Researcher: The target is a DUF4354 domain-containing protein from Enterobacterales: MKMSYVICSALLALTTISAHASPVKTPDLRIDAFKKEQGALAQRGELLYEVVFDVNVANLQNEDFKMPKSCFILSDEKGNKVVSSGISANLLMHYGGLDSKEGIVMFTSKDKNIYDMSLVRWSSTGCQSNTAKG

The starting design is an 87-residue minibinder: VLGEEVFRRAADDDEAAERYFRLIDERAARLDAERQRRLLRLVLQGMVRGAERLRIDISDKPVMRRFLERYGLVEEYERLRRRREAQ

Structure prediction before any mutation:
Amino acid sequence: MKMSYVICSALLALTTISAHASPVKTPDLRIDAFKKEQGALAQRGELLYEVVFDVNVANLQNEDFKMPKSCFILSDEKGNKVVSSGISANLLMHYGGLDSKEGIVMFTSKDKNIYDMSLVRWSSTGCQSNTAKG
Amino acid sequence: VLGEEVFRRAADDDEAAERYFRLIDERAARLDAERQRRLLRLVLQGMVRGAERLRIDISDKPVMRRFLERYGLVEEYERLRRRREAQ
Repeated sequence: MKMSYVICSALLALTTISAHASPVKTPDLRIDAFKKEQGALAQRGELLYEVVFDVNVANLQNEDFKMPKSCFILSDEKGNKVVSSGISANLLMHYGGLDSKEGIVMFTSKDKNIYDMSLVRWSSTGCQSNTAKG
Repeated sequence: VLGEEVFRRAADDDEAAERYFRLIDERAARLDAERQRRLLRLVLQGMVRGAERLRIDISDKPVMRRFLERYGLVEEYERLRRRREAQ
């Protein structure tokens, strides 16, 4: 009995469970992210740029989902990636079947290009700044 | 995953949209009425968010519009769009 479906962070369900390509038990989650604000912090003469997103995470499966140790990854079309630096505790709670939660995810970077990055996805791996698989 | 990027593809490609909504139909068909309504509410809310973010007029997207009509969700979709625009 297959109780889990693999979903990319888009509207498509894990259509291609497909088949062959998905050895990882990826949760059937929908991620929607809206940039809420952006800014810079000065620390010891160095600027650190930050962006804050409102994030909705929906469990599209009928089965409960316990959120594992995980992160969010912000990316752009050029392949740049930034791992989340802060995540609302609400987003890390247990999800009932067909349930959703909203919260805040923060990203920071020494590169101002973060202001132009807009794709947010969930990941249970690559939660160090240089390993996101995308 | 199924966030904005796949919705963007569905919004620009009727074949992708049909595949997506066919999958939703298949899931809904396996659920009782209460769970079906919950699934459809999640999908509806995602459509509203995606259309706002991508500046999409769903009236120009026949596959998405037919999905809303199939489940009787057109009025709720429009209400939710107006609510988000007022914020």

How does it sit?

Modeller: All structures and outcomes here are model predictions, and real binding may differ. The binder's third helix lies across the target's strands, with Arg35, Arg38, Leu39 and Leu42 around target Leu98, and Glu52 and Arg53 against target Phe34. From the second helix, Arg27 forms a salt bridge with target Asp28 and a hydrogen bond to the target's Leu60 backbone.

Researcher: The first step changes the binder's phenylalanine 7 to leucine, arginine 27 to methionine, leucine 39 to phenylalanine and arginine 53 to leucine. Of these, only Phe7 lacks a steady contact.

Modeller: This is computed to be strongly unfavorable, with no reliable placement. Losing both arginines' polar contacts may contribute.

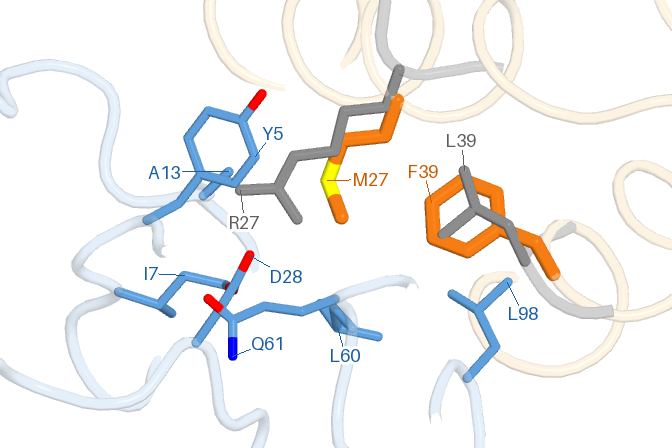
Arginine 27 to methionine and leucine 39 to phenylalanine near target Asp28, Leu60 and Leu98, with old side chains gray, new ones orange and target residues blue. Here and below, any dashes link polar atoms that lie close in one sampled model; the description keeps to bonds found in a majority of the models.

Researcher: What about valine 1 to glutamine, valine 6 to alanine, glutamate 26 to arginine and glutamate 52 to lysine? Val1 grazes target Leu29, Glu52 meets target Phe34, and the others have no steady partner.

Modeller: The computed effect is neutral, so the starting design stays. The pose shifts, Gln1 brushes target Asp28 and Lys52 keeps the Phe34 contact. Binder Glu4 comes near the like-charged target Asp32, possibly offsetting any gain.

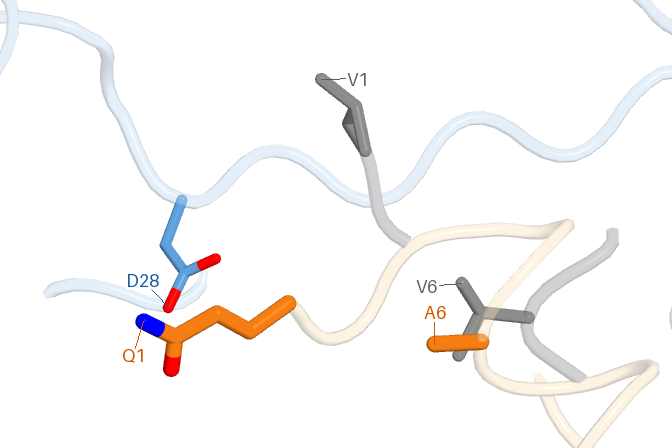
Valine 1 to glutamine and valine 6 to alanine, with target Asp28.

Researcher: And valine 1 to alanine, glycine 3 to asparagine, valine 6 to leucine and arginine 30 to phenylalanine? Val1 and Gly3 skim target Leu29 and Ile31 respectively; the others make no lasting contact.

Modeller: The set is computed to be very unfavorable, leaving the pose uncertain. Such faint contacts do not explain it.

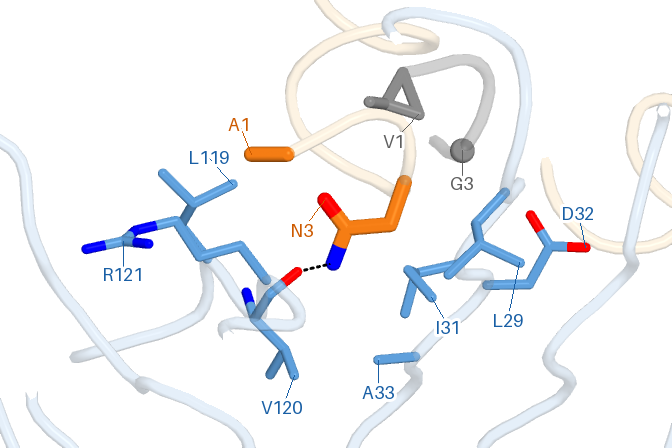
Glycine 3 to asparagine and valine 1 to alanine near target Leu29 and Ile31.

Researcher: Next is arginine 49 to alanine, in the third helix. Arg49 rests against target Asp32 and Asn56 and forms a salt bridge with target Glu102.

Modeller: That is computed to be favorable, giving the best design so far. Ala49 sits against target Asp32 and Phe34, and binder Arg84 reaches Phe34 too. As the pose shifts, the backbone hydrogen bond to target Arg30 passes from Gly46 to Leu42. A small side chain probably lets the helix seat better, outweighing the lost salt bridge.

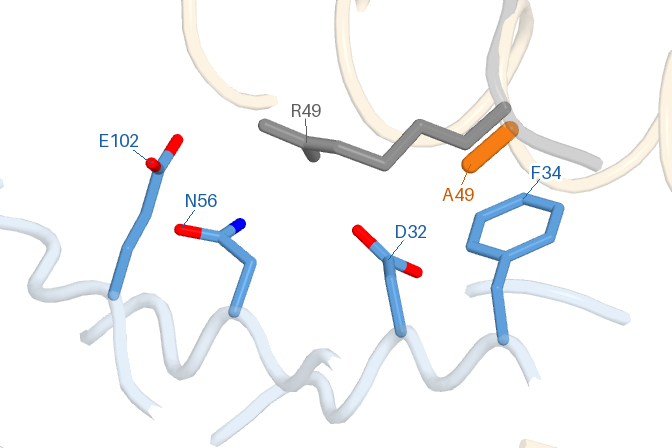
Arginine 49 to alanine among target Asp32, Phe34, Asn56 and Glu102.

Researcher: Onto that go alanine 16 to tryptophan, leucine 39 to valine, valine 43 to isoleucine and arginine 84 to tyrosine. Ala16 and Val43 graze target Met3 and Arg30 respectively, while Leu39 meets target Leu98 and Arg84 target Phe34.

Modeller: They are computed to be highly unfavorable, and no dependable pose emerges. Valine may be too short for Leu98, though any of the four could be responsible.

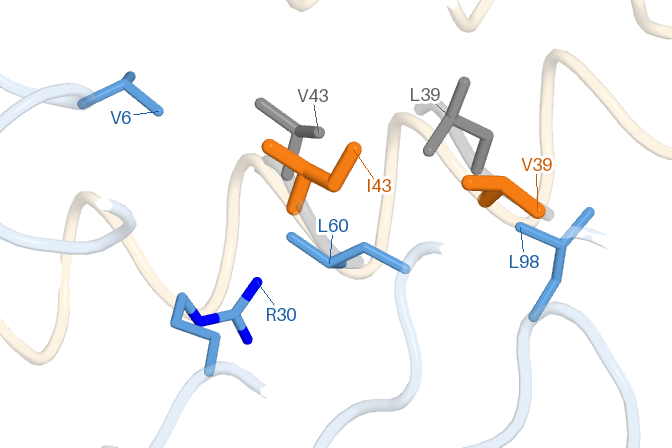
Leucine 39 to valine and valine 43 to isoleucine near target Arg30 and Leu98.

Researcher: How about valine 1 to glutamine, glutamate 4 to serine, isoleucine 24 to valine and arginine 53 to glutamine? Only Arg53 has a steady partner, target Phe34.

Modeller: This combination is computed to be favorable and becomes the best design so far, retaining Ala49. In a shifted pose, Gln1's backbone hydrogen-bonds to target Asp28, and Ser4 to the backbone of target Leu29 and Ile31. Gln53 keeps Phe34 and bonds to the target's Ala33 backbone, while Val24 stays clear. Removing an acid near target Asp32 may help the N-terminus settle, but no single change can be credited.

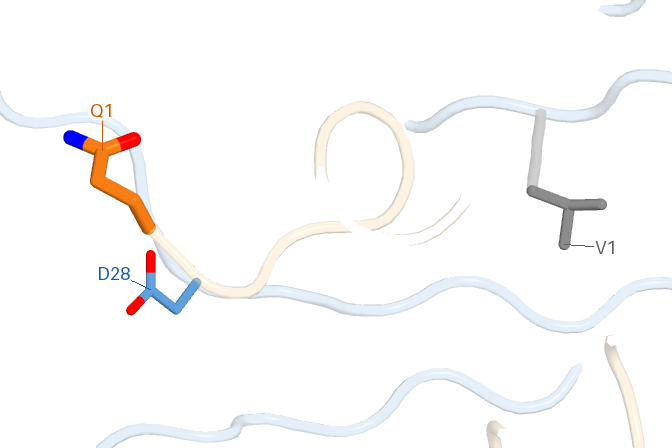
Valine 1 to glutamine beside target Asp28.

Researcher: Now take arginine 27 to alanine, leucine 42 to methionine, alanine 49 to glutamate and methionine 64 to tyrosine. Arg27 pairs with target Asp28, Leu42 nestles against target Leu60 and Leu98, Ala49 meets target Asp32 and Phe34, and Met64 has no steady contact.

Modeller: The result is computed to be markedly unfavorable, without a trustworthy pose. Plausibly, losing the salt bridge and placing an acid beside Asp32 both hurt.

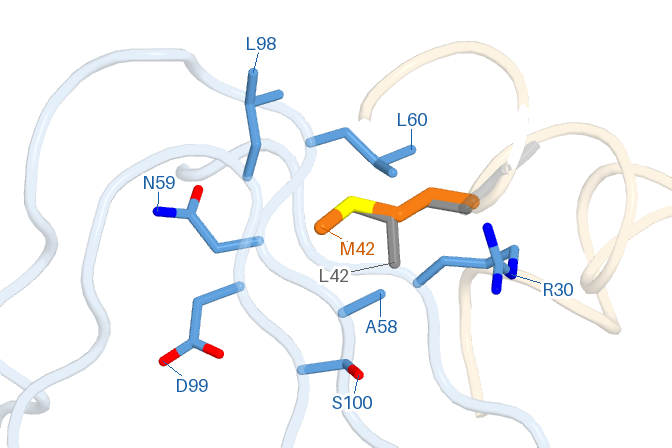
Leucine 42 to methionine near target Arg30, Leu60 and Leu98.

Researcher: Suppose arginine 27 to alanine comes with phenylalanine 7 to tyrosine, leucine 31 to valine and leucine 42 to isoleucine? Loop residue Leu31 leans on target Asn62, Phe7 has no partner, and Arg27 and Leu42 sit as before.

Modeller: That too is computed to be strongly unfavorable, with placement unresolved. Again the salt bridge cannot form, and isoleucine's different branching may fit Leu60 and Leu98 poorly.

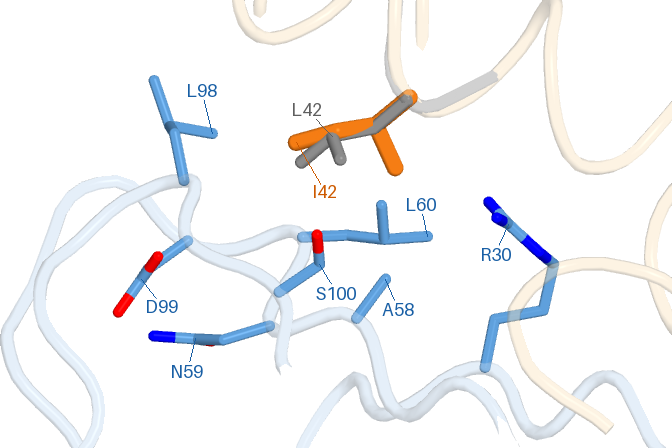
Leucine 42 to isoleucine beside target Leu60 and Leu98.

Researcher: Consider arginine 8 to lysine, glutamine 45 to leucine, alanine 49 to leucine and glutamine 53 to methionine. Arg8 lies against target Leu119, Gln45 skims target Arg30, Ala49 and Gln53 flank target Phe34, and Gln53 bonds to target Ala33.

Modeller: A large unfavorable effect is computed. The binder shifts, Leu49 and Arg84 lose Phe34, and Met53 lacks the Ala33 bond. Lys8 only brushes target Leu119, though binder Glu5 now meets it. Bulk at 49 may push the helix out of place, consistent with alanine's earlier advantage.

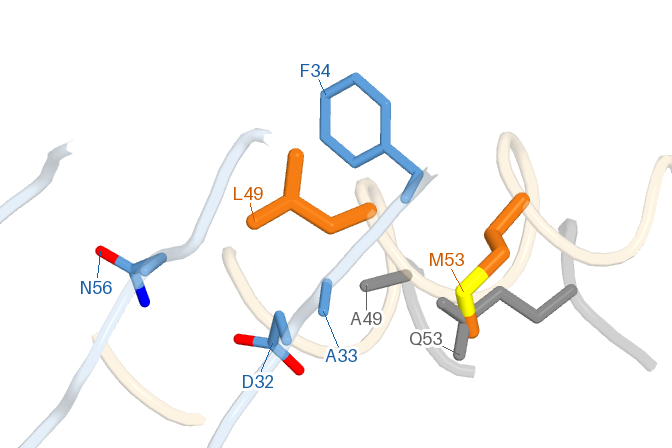
Alanine 49 to leucine and glutamine 53 to methionine near target Asp32, Ala33 and Phe34.

Researcher: What does glutamate 52 to lysine do alone? Glu52 rests against target Phe34.

Modeller: It is computed to be neutral and is not kept. Lys52 makes the same contact, suggesting that the side chain's carbon stretch matters more than its charge.

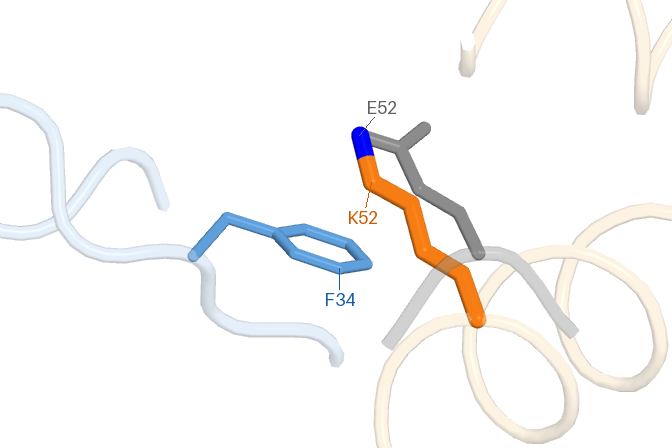
Glutamate 52 to lysine beside target Phe34.

Researcher: And leucine 2 to lysine? In the N-terminal loop, Leu2 lies against target Asp28 and Leu60, its backbone hydrogen-bonding to Asp28.

Modeller: By itself, this is computed to be very unfavorable. The pose moves and Lys2 holds no steady contact. Leucine likely anchors the loop on nonpolar Leu60, which a charged side chain does poorly, even with an aspartate nearby.

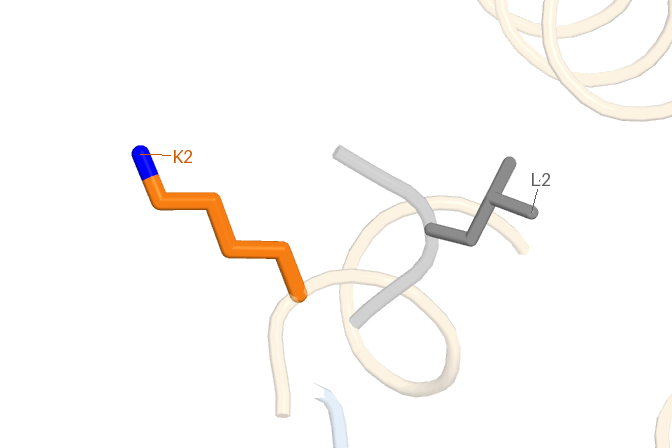
Leucine 2 to lysine, with no target residue close enough to draw.

Researcher: Then come glycine 3 to leucine, arginine 8 to phenylalanine, leucine 42 to glutamate and valine 43 to aspartate. Gly3 grazes target Asp28 and Leu29, Arg8 meets target Leu119, Leu42 covers target Leu60 and Leu98, and Val43 skims target Arg30.

Modeller: Together they are computed to be highly unfavorable, and the binder finds no convincing position. Burying glutamate against two leucines is one likely cost.

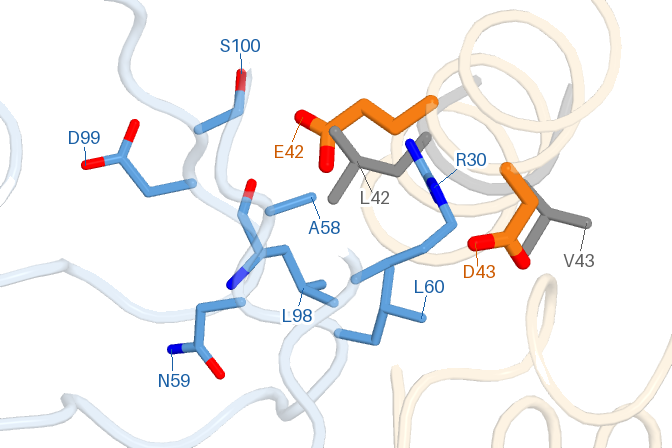
Leucine 42 to glutamate and valine 43 to aspartate near target Arg30, Leu60 and Leu98.

Researcher: What of arginine 27 to asparagine, arginine 35 to lysine, arginine 38 to lysine and leucine 39 to valine? Arg27 pairs with target Asp28, the others surround target Leu98, and Arg35 also hydrogen-bonds to target Asn62.

Modeller: This step is computed to be strongly unfavorable, with an uncertain pose. Asparagine cannot form the salt bridge, and lysine keeps arginine's charge without its flat, hydrogen-bonding head. Either might matter.

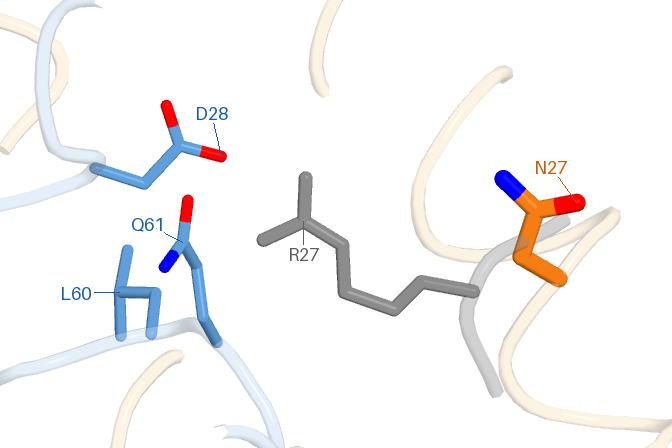
Arginine 27 to asparagine near target Asp28, Leu60 and Gln61.

Researcher: And aspartate 12 to glutamate, at a first-helix position without steady target contact?

Modeller: The computed outcome is essentially unchanged, so Asp12 stays. Glu12 likewise has no partner, which probably explains it.

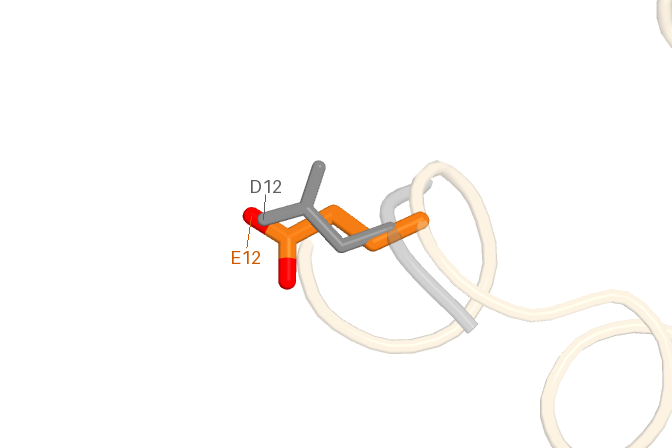
Aspartate 12 to glutamate, with no target residue close enough to draw.

Researcher: Take glycine 3 to alanine, arginine 38 to histidine, leucine 42 to isoleucine and glycine 46 to alanine. Gly3 skims target Asp28 and Leu29, Gly46 skims target Arg30 and Asp32, and Arg38 and Leu42 meet target Leu98.

Modeller: These are computed to be markedly unfavorable, with no reliable placement. The glycines may have little room to grow, but the changes around Leu98 are equally suspect.

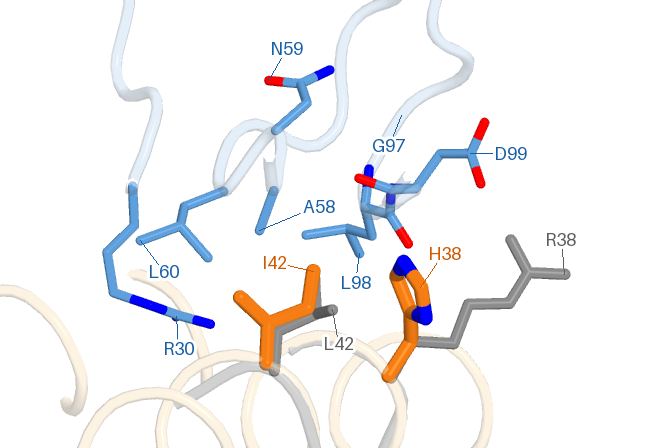
Leucine 42 to isoleucine and arginine 38 to histidine near target Leu60, Gly97 and Leu98.

Researcher: How about serine 4 to glycine, arginine 27 to tyrosine, arginine 38 to tyrosine and glutamine 53 to leucine? Ser4, Arg27 and Gln53 all hydrogen-bond to the target's backbone, and Arg38 lies along target Leu98.

Modeller: The group is computed to be very unfavorable, and its pose is unclear. Removing several polar side chains that anchor the interface is a plausible cause.

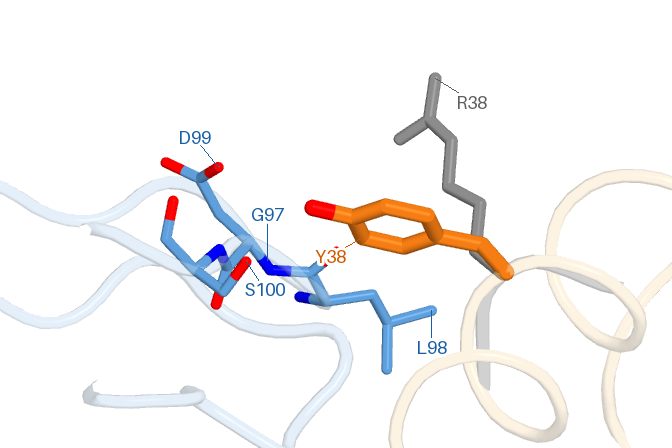
Arginine 38 to tyrosine near target Gly97 and Leu98.

Researcher: What about leucine 42 to valine alone? Leu42 contacts target Leu60 and Leu98, and its backbone bonds to target Arg30.

Modeller: Even this modest change is computed to be strongly unfavorable, leaving no dependable pose. Valine is shorter and less suited to helices, so leucine's reach and shape probably matter. That fits the methionine, isoleucine and glutamate variants, although those carried other changes.

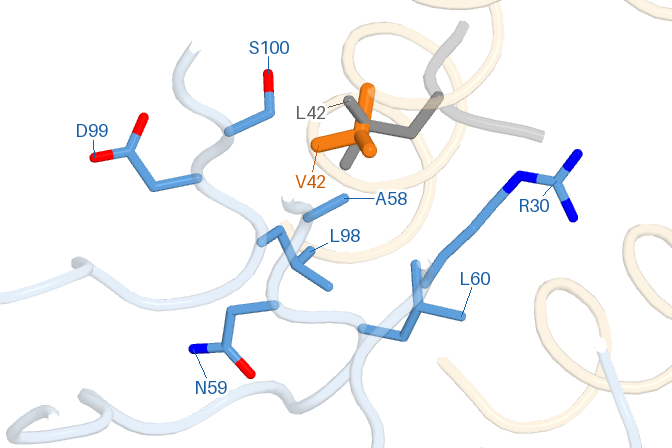
Leucine 42 to valine among target Arg30, Leu60 and Leu98.

Researcher: And serine 4 to aspartate, phenylalanine 7 to histidine, leucine 31 to tyrosine and valine 43 to leucine? Ser4 bonds to target Leu29 and Ile31, Phe7 has no partner, Leu31 meets target Asn62, and Val43 grazes target Arg30.

Modeller: A large unfavorable effect is computed. Tyr31 adds target Leu98 and binder Ile56 meets target Val6, but in the shifted pose Asp4 has no steady contact and Leu2 loses Leu60 and its Asp28 bond. The new contacts apparently cannot compensate for a loosened N-terminus.

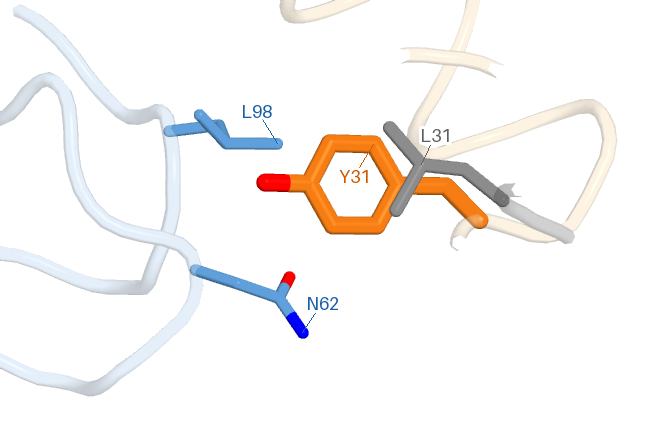
Leucine 31 to tyrosine beside target Asn62 and Leu98.

Researcher: Which design is best overall, and what does this target want?

Modeller: It combines Ala49 with Gln1, Ser4, Val24 and Gln53, and is computed to be far more favorable than the start, with a confidently predicted interface: QLGSEVFRRAADDDEAAERYFRLVDERAARLDAERQRRLLRLVLQGMVAGAEQLRIDISDKPVMRRFLERYGLVEEYERLRRRREAQ

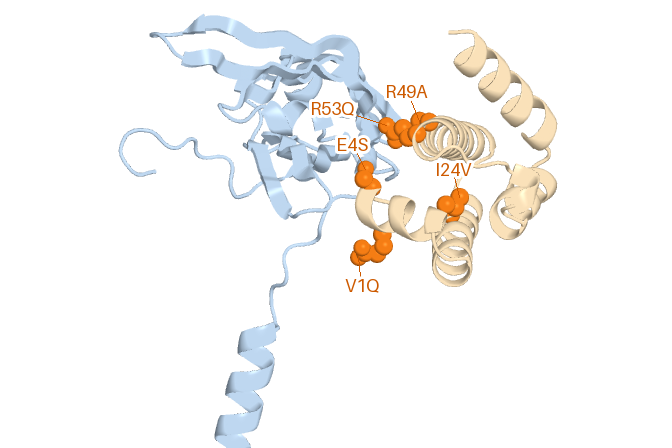
The final complex, target pale blue and binder pale orange, with side chains that differ from the start as orange spheres.

Modeller: The predictions favor leucine at binder position 42 against target Leu60 and Leu98, leucine at 2 against Leu60, and a small residue at 49 beside target Asp32 and Phe34. Single changes support all three. Position 52 accepts either glutamate or lysine.

Less certainly, since the evidence comes from combined changes, they favor Arg27 facing target Asp28, Arg35, Arg38 and Leu39 around target Leu98, and neutral hydrogen bonders, Ser4 and Gln53, along the target's strand backbone. They argue against shortening Leu42 or putting lysine at 2 and, more tentatively, against bulk at 49 or acids at 4 and 49, near target Asp32.